Side-chain changes in a nanobody designed against a phage tail assembly protein

The target is a phage tail assembly protein, or possibly one domain of it: MPKHTLAKEFSFEDQKITEINLDLDSLTGRDISEVKRQWAAEGNFSPMPSTDVDFCAMLAAKASNLPIELIQALPAKEYTKIAQAVSNFLNA

The starting nanobody, numbered sequentially along its chain, is: EVQLVESGGGLVQAGGFLRLSCELRGSEFIFTGIAWFRQAPGKEREFVAGMRFKPKYAEFVKGRFTISRDNAKSTVYLQMSSLKPEDTAIYFCARLLPYARRFRESNVDYWGRGTQVTVSS

Predicted structure:
Amino acid sequence: MPKHTLAKEFSFEDQKITEINLDLDSLTGRDISEVKRQWAAEGNFSPMPSTDVDFCAMLAAKASNLPIELIQALPAKEYTKIAQAVSNFLNA
Amino acid sequence: EVQLVESGGGLVQAGGFLRLSCELRGSEFIFTGIAWFRQAPGKEREFVAGMRFKPKYAEFVKGRFTISRDNAKSTVYLQMSSLKPEDTAIYFCARLLPYARRFRESNVDYWGRGTQVTVSS
Repeated sequence: MPKHTLAKEFSFEDQKITEINLDLDSLTGRDISEVKRQWAAEGNFSPMPSTDVDFCAMLAAKASNLPIELIQALPAKEYTKIAQAVSNFLNA
Repeated sequence: EVQLVESGGGLVQAGGFLRLSCELRGSEFIFTGIAWFRQAPGKEREFVAGMRFKPKYAEFVKGRFTISRDNAKSTVYLQMSSLKPEDTAIYFCARLLPYARRFRESNVDYWGRGTQVTVSS
């Protein structure tokens, strides 16, 4: 399982983390469809969701079992690295 | 495997109190959103209270119920007070999907078996 080690300890809602474990191999086609449905319901659109940073971040929340609010609160560089790992996985 | 273990339901007089418990087993608890839904006979299941980081309540609760969590016991509590006969229902514990922001039935990935709450007048 890919492990993303944060450059600095990250605090969110009085919890501290130093790494994010992305269990990408556990993702199913149903997971992708359900995340896409929720993402679209929030008014989002992309012609290619598998390369959309925000869509991939929602899949990262699923794969890590971490709340989307925590993922979105990460420093921008960490957020994009995690989203890119998901995108690379989907397009590999 | 993931399990939600509910307890604390029962029969109580109007104006009374109950505390429901929901223990999460087999999954990380600290960042998990847990919610209580209820279903009265012949009615649709409805949201009561939920918590991932901060408590959220349905409007009908009006301060009568308090949701809390104990991370050491991997348990979410629903303290119910000033109970009314219309609170009679099966109360279900539910785990919220991590990418979902709202406490809706469609955002739940695991349901408990439910615990009956009966409030007599």

All structures here are computer models, and every binding outcome is a prediction drawn from them rather than a measurement.

Trial 1 changes L to F at position 97, in the binder's CDR3, and the variant is level with the starting design in silico. L97 only grazes the target's K62, and F97 grazes the target's E34 instead. Neither side chain engages much surface, which may be why the ring adds nothing. The starting design remains the current lead.

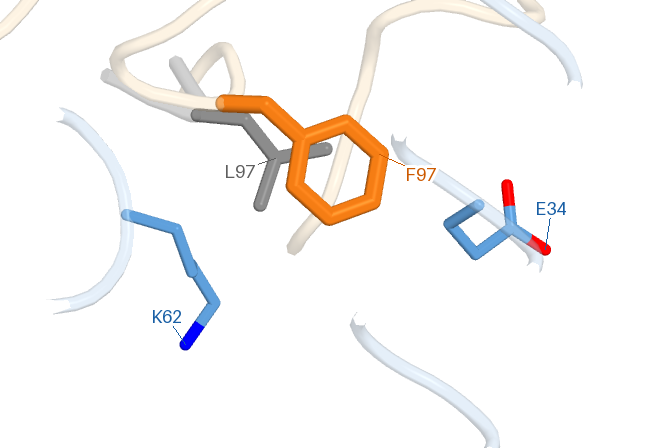
L to F at position 97 near target E34 and K62, with the old side chain in gray, the new one in orange and target residues in blue. These views use one predicted model apiece and draw its polar contacts as dashes; the description keeps to bonds found in a majority of the models.

Trial 2, P to Y at position 98 in CDR3, underperforms the current lead in silico. Proline rests against target A61 and N65, whereas tyrosine lies against N65 and L66. Both form a backbone-to-backbone hydrogen bond with target I68. The cost therefore probably comes from losing proline's compact fit or its restraint on the loop, and P98 stays.

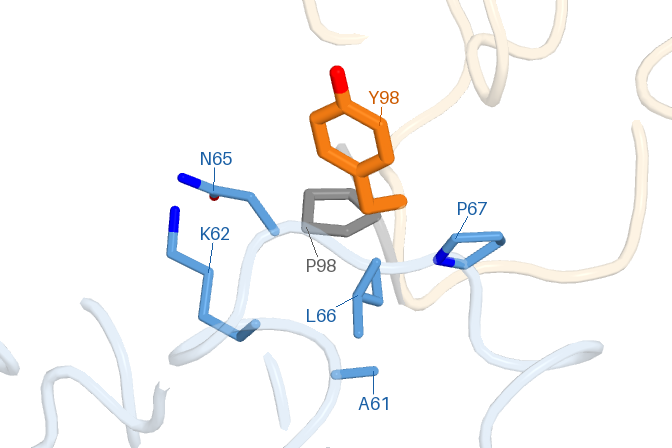
P to Y at position 98, with target A61, K62, N65, L66 and P67.

In trial 3, changing S to G at position 106 in CDR3 makes no appreciable difference in silico. Serine has no persistent contact with the target, and glycine only brushes target R37 and Q38. A salt bridge appears between binder R102 and target E42 without improving the prediction, and the change is not kept.

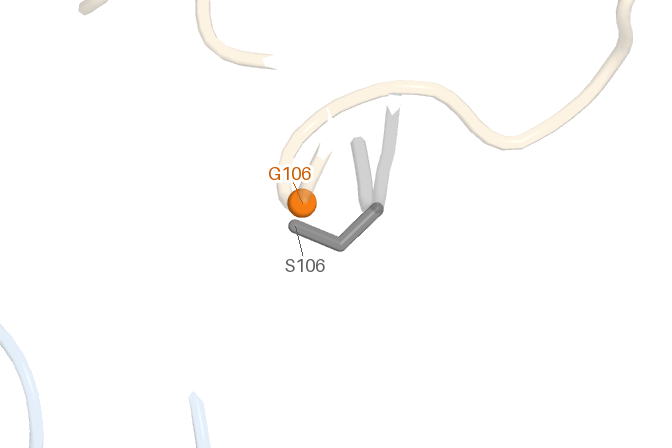
S to G at position 106, with no target residue near enough to be drawn.

Trial 4 replaces R with N at position 101 in CDR3 and matches the current lead in silico. Arginine's hydrogen bond to target Q72 gives way to asparagine's contact with target I68. Binder R52 settles against target E69, binder R102 meets target E42 and forms a salt bridge, and binder P98 leaves target A61. These gains and losses may cancel, and R101 is retained.

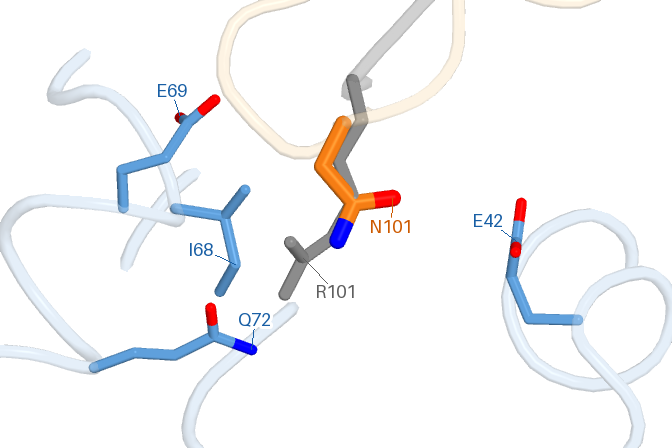
R to N at position 101, with target E42, I68, E69 and Q72.

Trial 5 changes K to R at position 54 in CDR2, with essentially the same result in silico as the current lead. Neither residue holds a lasting contact with the target, so exchanging one positive side chain for another appears to matter little. K54 stays.

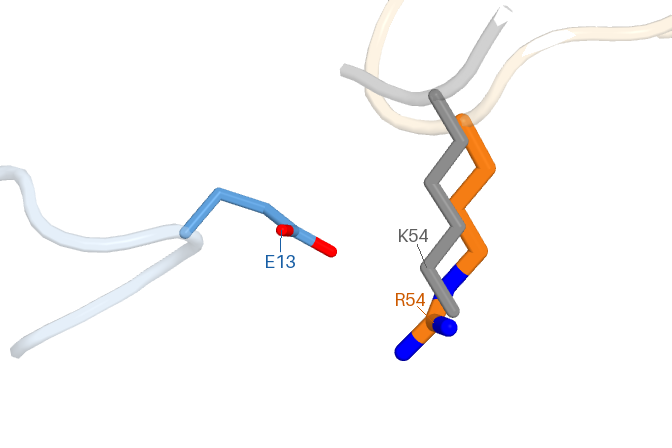
K to R at position 54, with target E13.

Trial 6, L to G at position 97, underperforms severely in silico. The variant cannot be placed on the target with confidence, a loss that leucine's faint contact with target K62 does not explain. Since phenylalanine is tolerated here, one inference is that CDR3 needs a side chain at this position to hold its shape, and that glycine leaves it too flexible. The change is rejected.

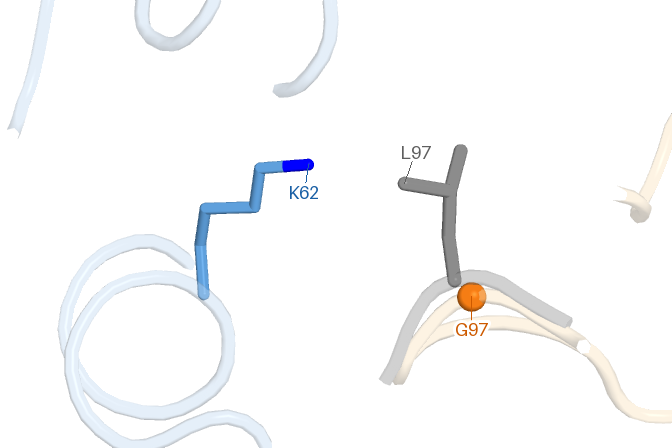
L to G at position 97, with target K62.

With A changed to T at position 100 in CDR3, trial 7 outperforms the current lead in silico by a wide margin. Alanine scarcely reaches Q38, on a target helix, while threonine sits firmly against it. Binder R101 gains contact with target E69, and binder S106 gains a backbone hydrogen bond to Q38, although binder R52 and P98 lose contact with target P67 and A61, respectively. The small branched side chain seems to fill space that alanine leaves open. This variant becomes the current lead.

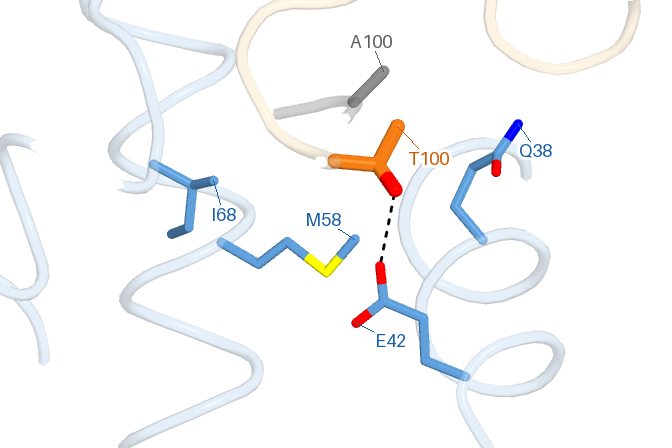
A to T at position 100, with target Q38, E42, M58 and I68.

Trial 8 combines I to R at position 30 in CDR1 with R to S at position 102 in CDR3, and the pair underperforms in silico. R30 keeps isoleucine's contact with target Q15 and adds a hydrogen bond to the backbone of target K16. S102 gives up arginine's light touch on target A41 and E42, while binder R52 regains target P67. The added bond does not secure a better prediction, but the loss cannot be assigned to either change alone. Both are dropped.

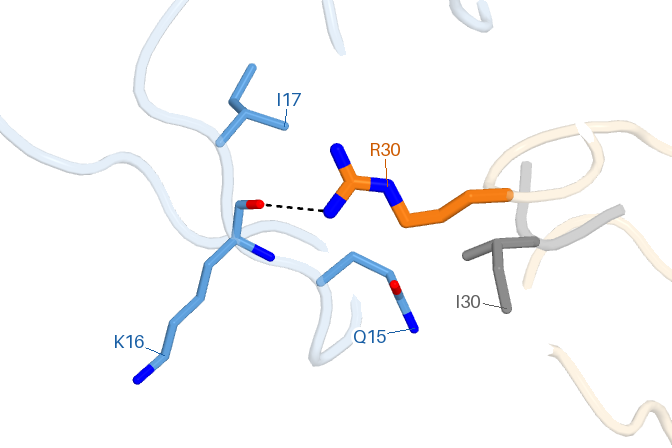
I to R at position 30, with target Q15, K16 and I17.

Trial 9 changes T to Q at position 100 and substantially underperforms the current lead in silico. Glutamine keeps the contact with target Q38 and forms a hydrogen bond to it, and binder R52 again reaches target P67, so the contacts do not account for the decline. Taken with alanine, the result suggests a site that suits a short branched side chain better than a smaller or a longer, more flexible one. T100 stays.

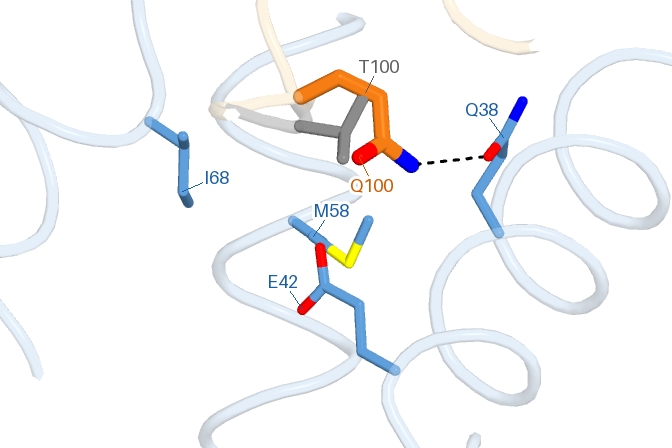
T to Q at position 100, with target Q38, E42, M58 and I68.

In trial 10, F to K at position 53 in CDR2 underperforms heavily in silico. Phenylalanine lies against target F12, E13, P67 and E69, whereas the lysine variant yields no reliable model of the complex. Although the nearby glutamates might seem to invite a positive charge, this patch appears to need a broad nonpolar face against F12 and P67. F53 is retained.

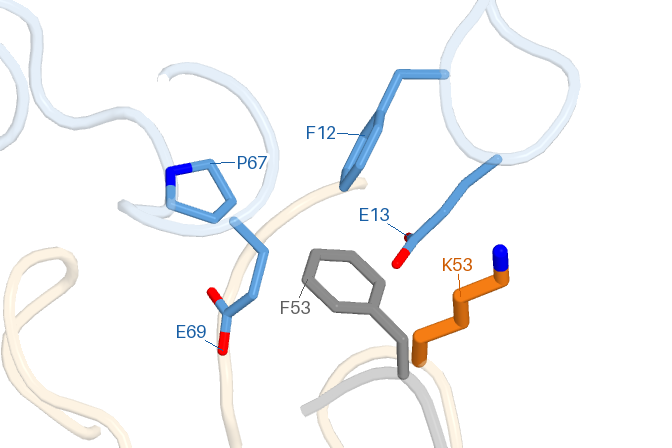
F to K at position 53, with target F12, E13, P67 and E69.

Trial 11 pairs F to S at position 31 in CDR1 with S to T at position 106, and it too underperforms greatly in silico. F31 covers a largely hydrophobic patch formed by target F12, Q15, I17, L66, P67 and L70, of which serine reaches only P67. Binder I30 also loses target Q15, while binder R52 and R101 pick up target P67 and I68, respectively. T106 preserves the backbone hydrogen bond to target Q38. Removal of the ring is thus the likelier cause, though it is not tested alone. Neither change is kept.

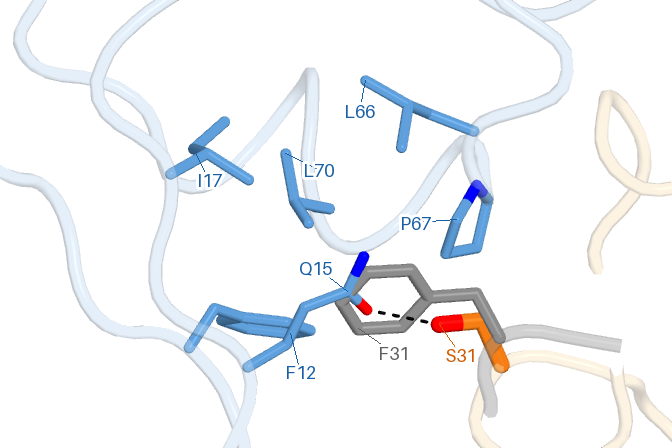
F to S at position 31, with target F12, Q15, I17, L66, P67 and L70.

Trial 12 changes F to W at position 31 and L to T at position 97, and the variant outperforms the current lead in silico. Tryptophan meets the same target residues as phenylalanine and may cover them more fully with its larger ring. T97 loses the marginal contacts that leucine now makes with target E34 and Q38, but unlike glycine it still offers a side chain that could support the loop. The contributions cannot be separated, and both changes enter the current lead.

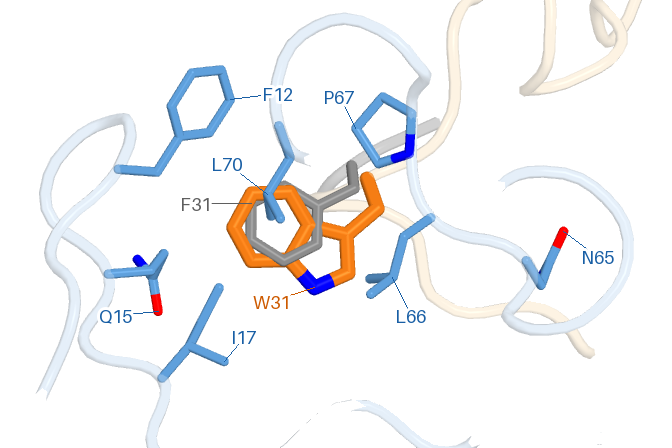
F to W at position 31, with target F12, Q15, I17, N65, L66, P67 and L70.

For trial 13, R becomes T at position 52 in CDR2, and the design underperforms sharply in silico. Arginine lies along target E69 and forms a salt bridge with it, while the short, neutral threonine hardly reaches it. Binder R101 also loses its hydrogen bond to target Q72 and gains contact with I68. Arginine's length and charge both plausibly help secure this target helix, and R52 stays.

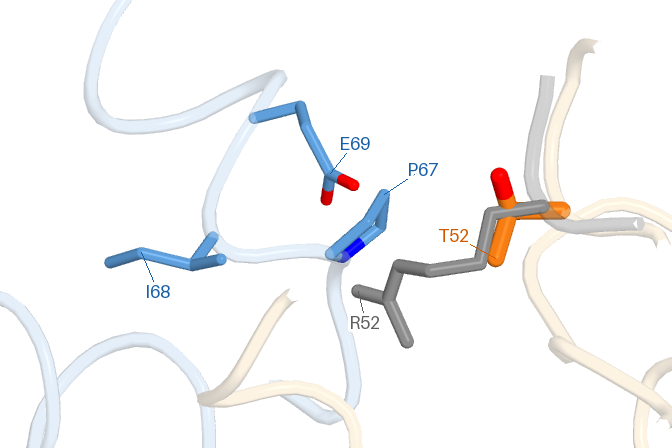
R to T at position 52, with target P67, I68 and E69.

Trial 14, with I to N at position 30 and R to G at position 101, underperforms in silico. N30 exchanges packing against target Q15 for a hydrogen bond to it. G101 only skims target I68 and E69, losing arginine's firmer contact with E69 and its bond to Q72. Binder P98 regains target A61, and binder R102 loses target E42. Either change could be responsible, and the earlier tolerance of N101 suggests that arginine itself is not essential. Both are discarded.

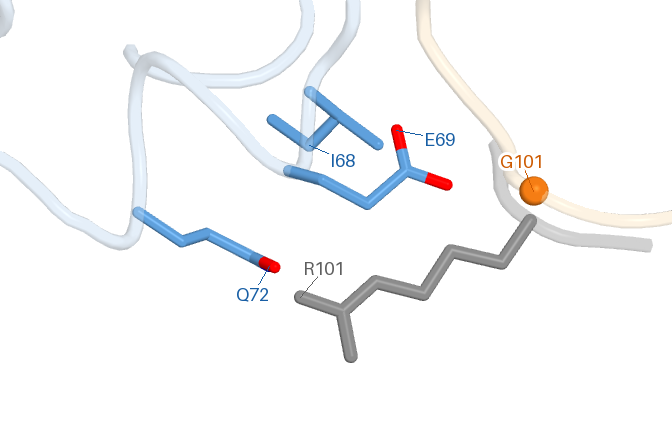
R to G at position 101, with target I68, E69 and Q72.

Changing R to Y at position 102 in trial 15 gives a design that outperforms the current lead in silico. Both side chains rest against target E42, so the contacts alone do not explain the gain. A flat, less flexible ring may fit this helix surface better, and a positive charge appears unnecessary despite the neighboring glutamate. Y102 joins the current lead.

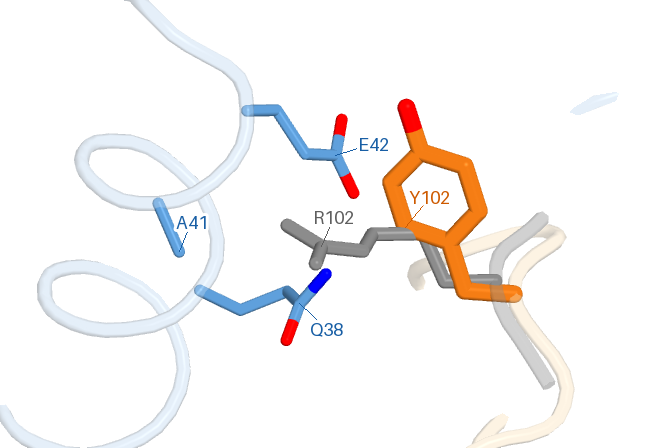
R to Y at position 102, with target Q38, A41 and E42.

Trial 16 changes R to T at position 104 in CDR3 and performs on a par with the current lead in silico. Arginine's glancing contact with target Q38 disappears, and binder R52 picks up target P67. The position seems peripheral to the interface, and R104 is left in place.

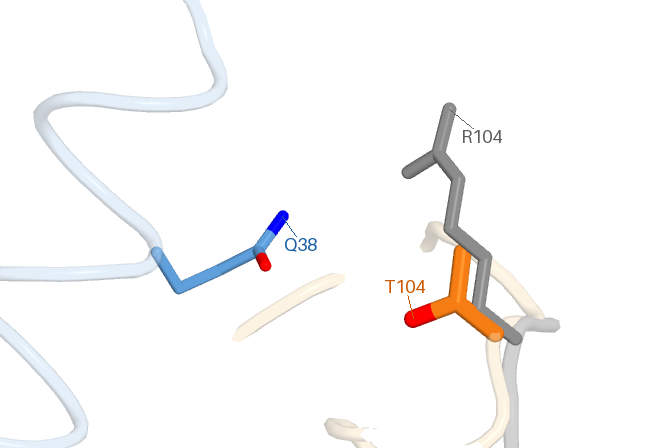
R to T at position 104, with target Q38.

Trial 17 combines R to K at position 52 with F to Y at position 53 and underperforms by a large margin in silico. Lysine keeps the salt bridge to target E69 but not arginine's packing against it, while tyrosine meets the same target residues as phenylalanine. Farther away, binder I30 loses target Q15, and binder T100 loses a hydrogen bond that it makes to target Q38 in the current lead. These conservative changes may shift how the whole binder sits, although neither can be singled out. Both are rejected.

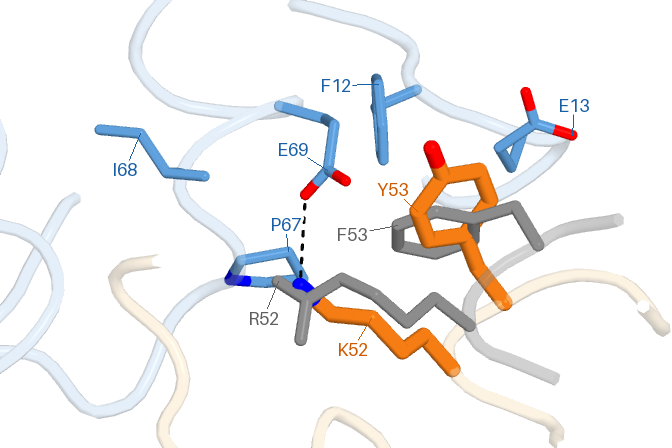
R to K at position 52 and F to Y at position 53, with target F12, E13, P67, I68 and E69.

The best design overall comes from trial 15 and carries F to W at position 31, L to T at position 97, A to T at position 100 and R to Y at position 102. It far outperforms the starting design in silico, and its interface is predicted with confidence.

Its sequence is: EVQLVESGGGLVQAGGFLRLSCELRGSEFIWTGIAWFRQAPGKEREFVAGMRFKPKYAEFVKGRFTISRDNAKSTVYLQMSSLKPEDTAIYFCARLTPYTRYFRESNVDYWGRGTQVTVSS

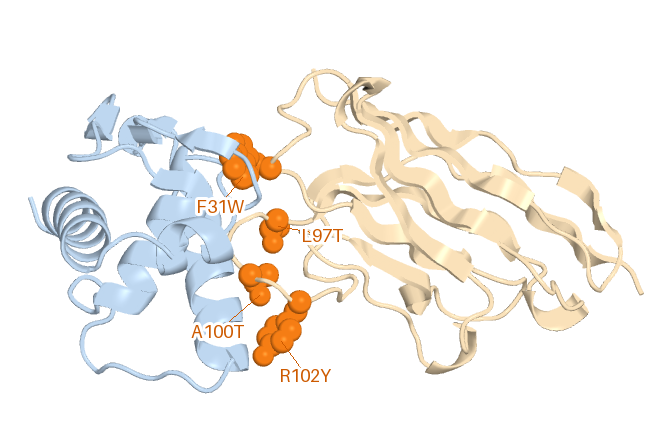
The whole final complex, with the target in pale blue, the binder in pale orange and the side chains that differ from the start as orange spheres.

Against this target, the predictions favor aromatic cover of the hydrophobic patch around target F12, L66, P67 and L70, supplied by binder W31 and F53, with I30 alongside at target Q15. They favor arginine at binder position 52, where it both lies against target E69 and pairs with its charge.

In CDR3, the predictions favor a compact proline at 98, whose backbone bonds to target I68, and a short branched threonine at 100, which in the final model hydrogen-bonds to target Q38 and E42. Tyrosine is preferred to arginine at 102, against E42. Binder Y99 contacts target V35, Q38, M58 and K62, and binder N107 bonds to Q38, but neither is varied. Binder R101 reaches target E69 and Q72, though asparagine is tolerated there, and the single changes tried at binder positions 54, 104 and 106 make little difference.

The predictions argue against glycine at binder position 97, tyrosine at 98, glutamine at 100, threonine at 52 and lysine at 53. On the less direct evidence of paired changes, they also disfavor a small polar residue at 31 and K52 combined with Y53. An added hydrogen bond or salt bridge does not reliably improve predicted binding here, and side-chain size and fit appear to be the better guide.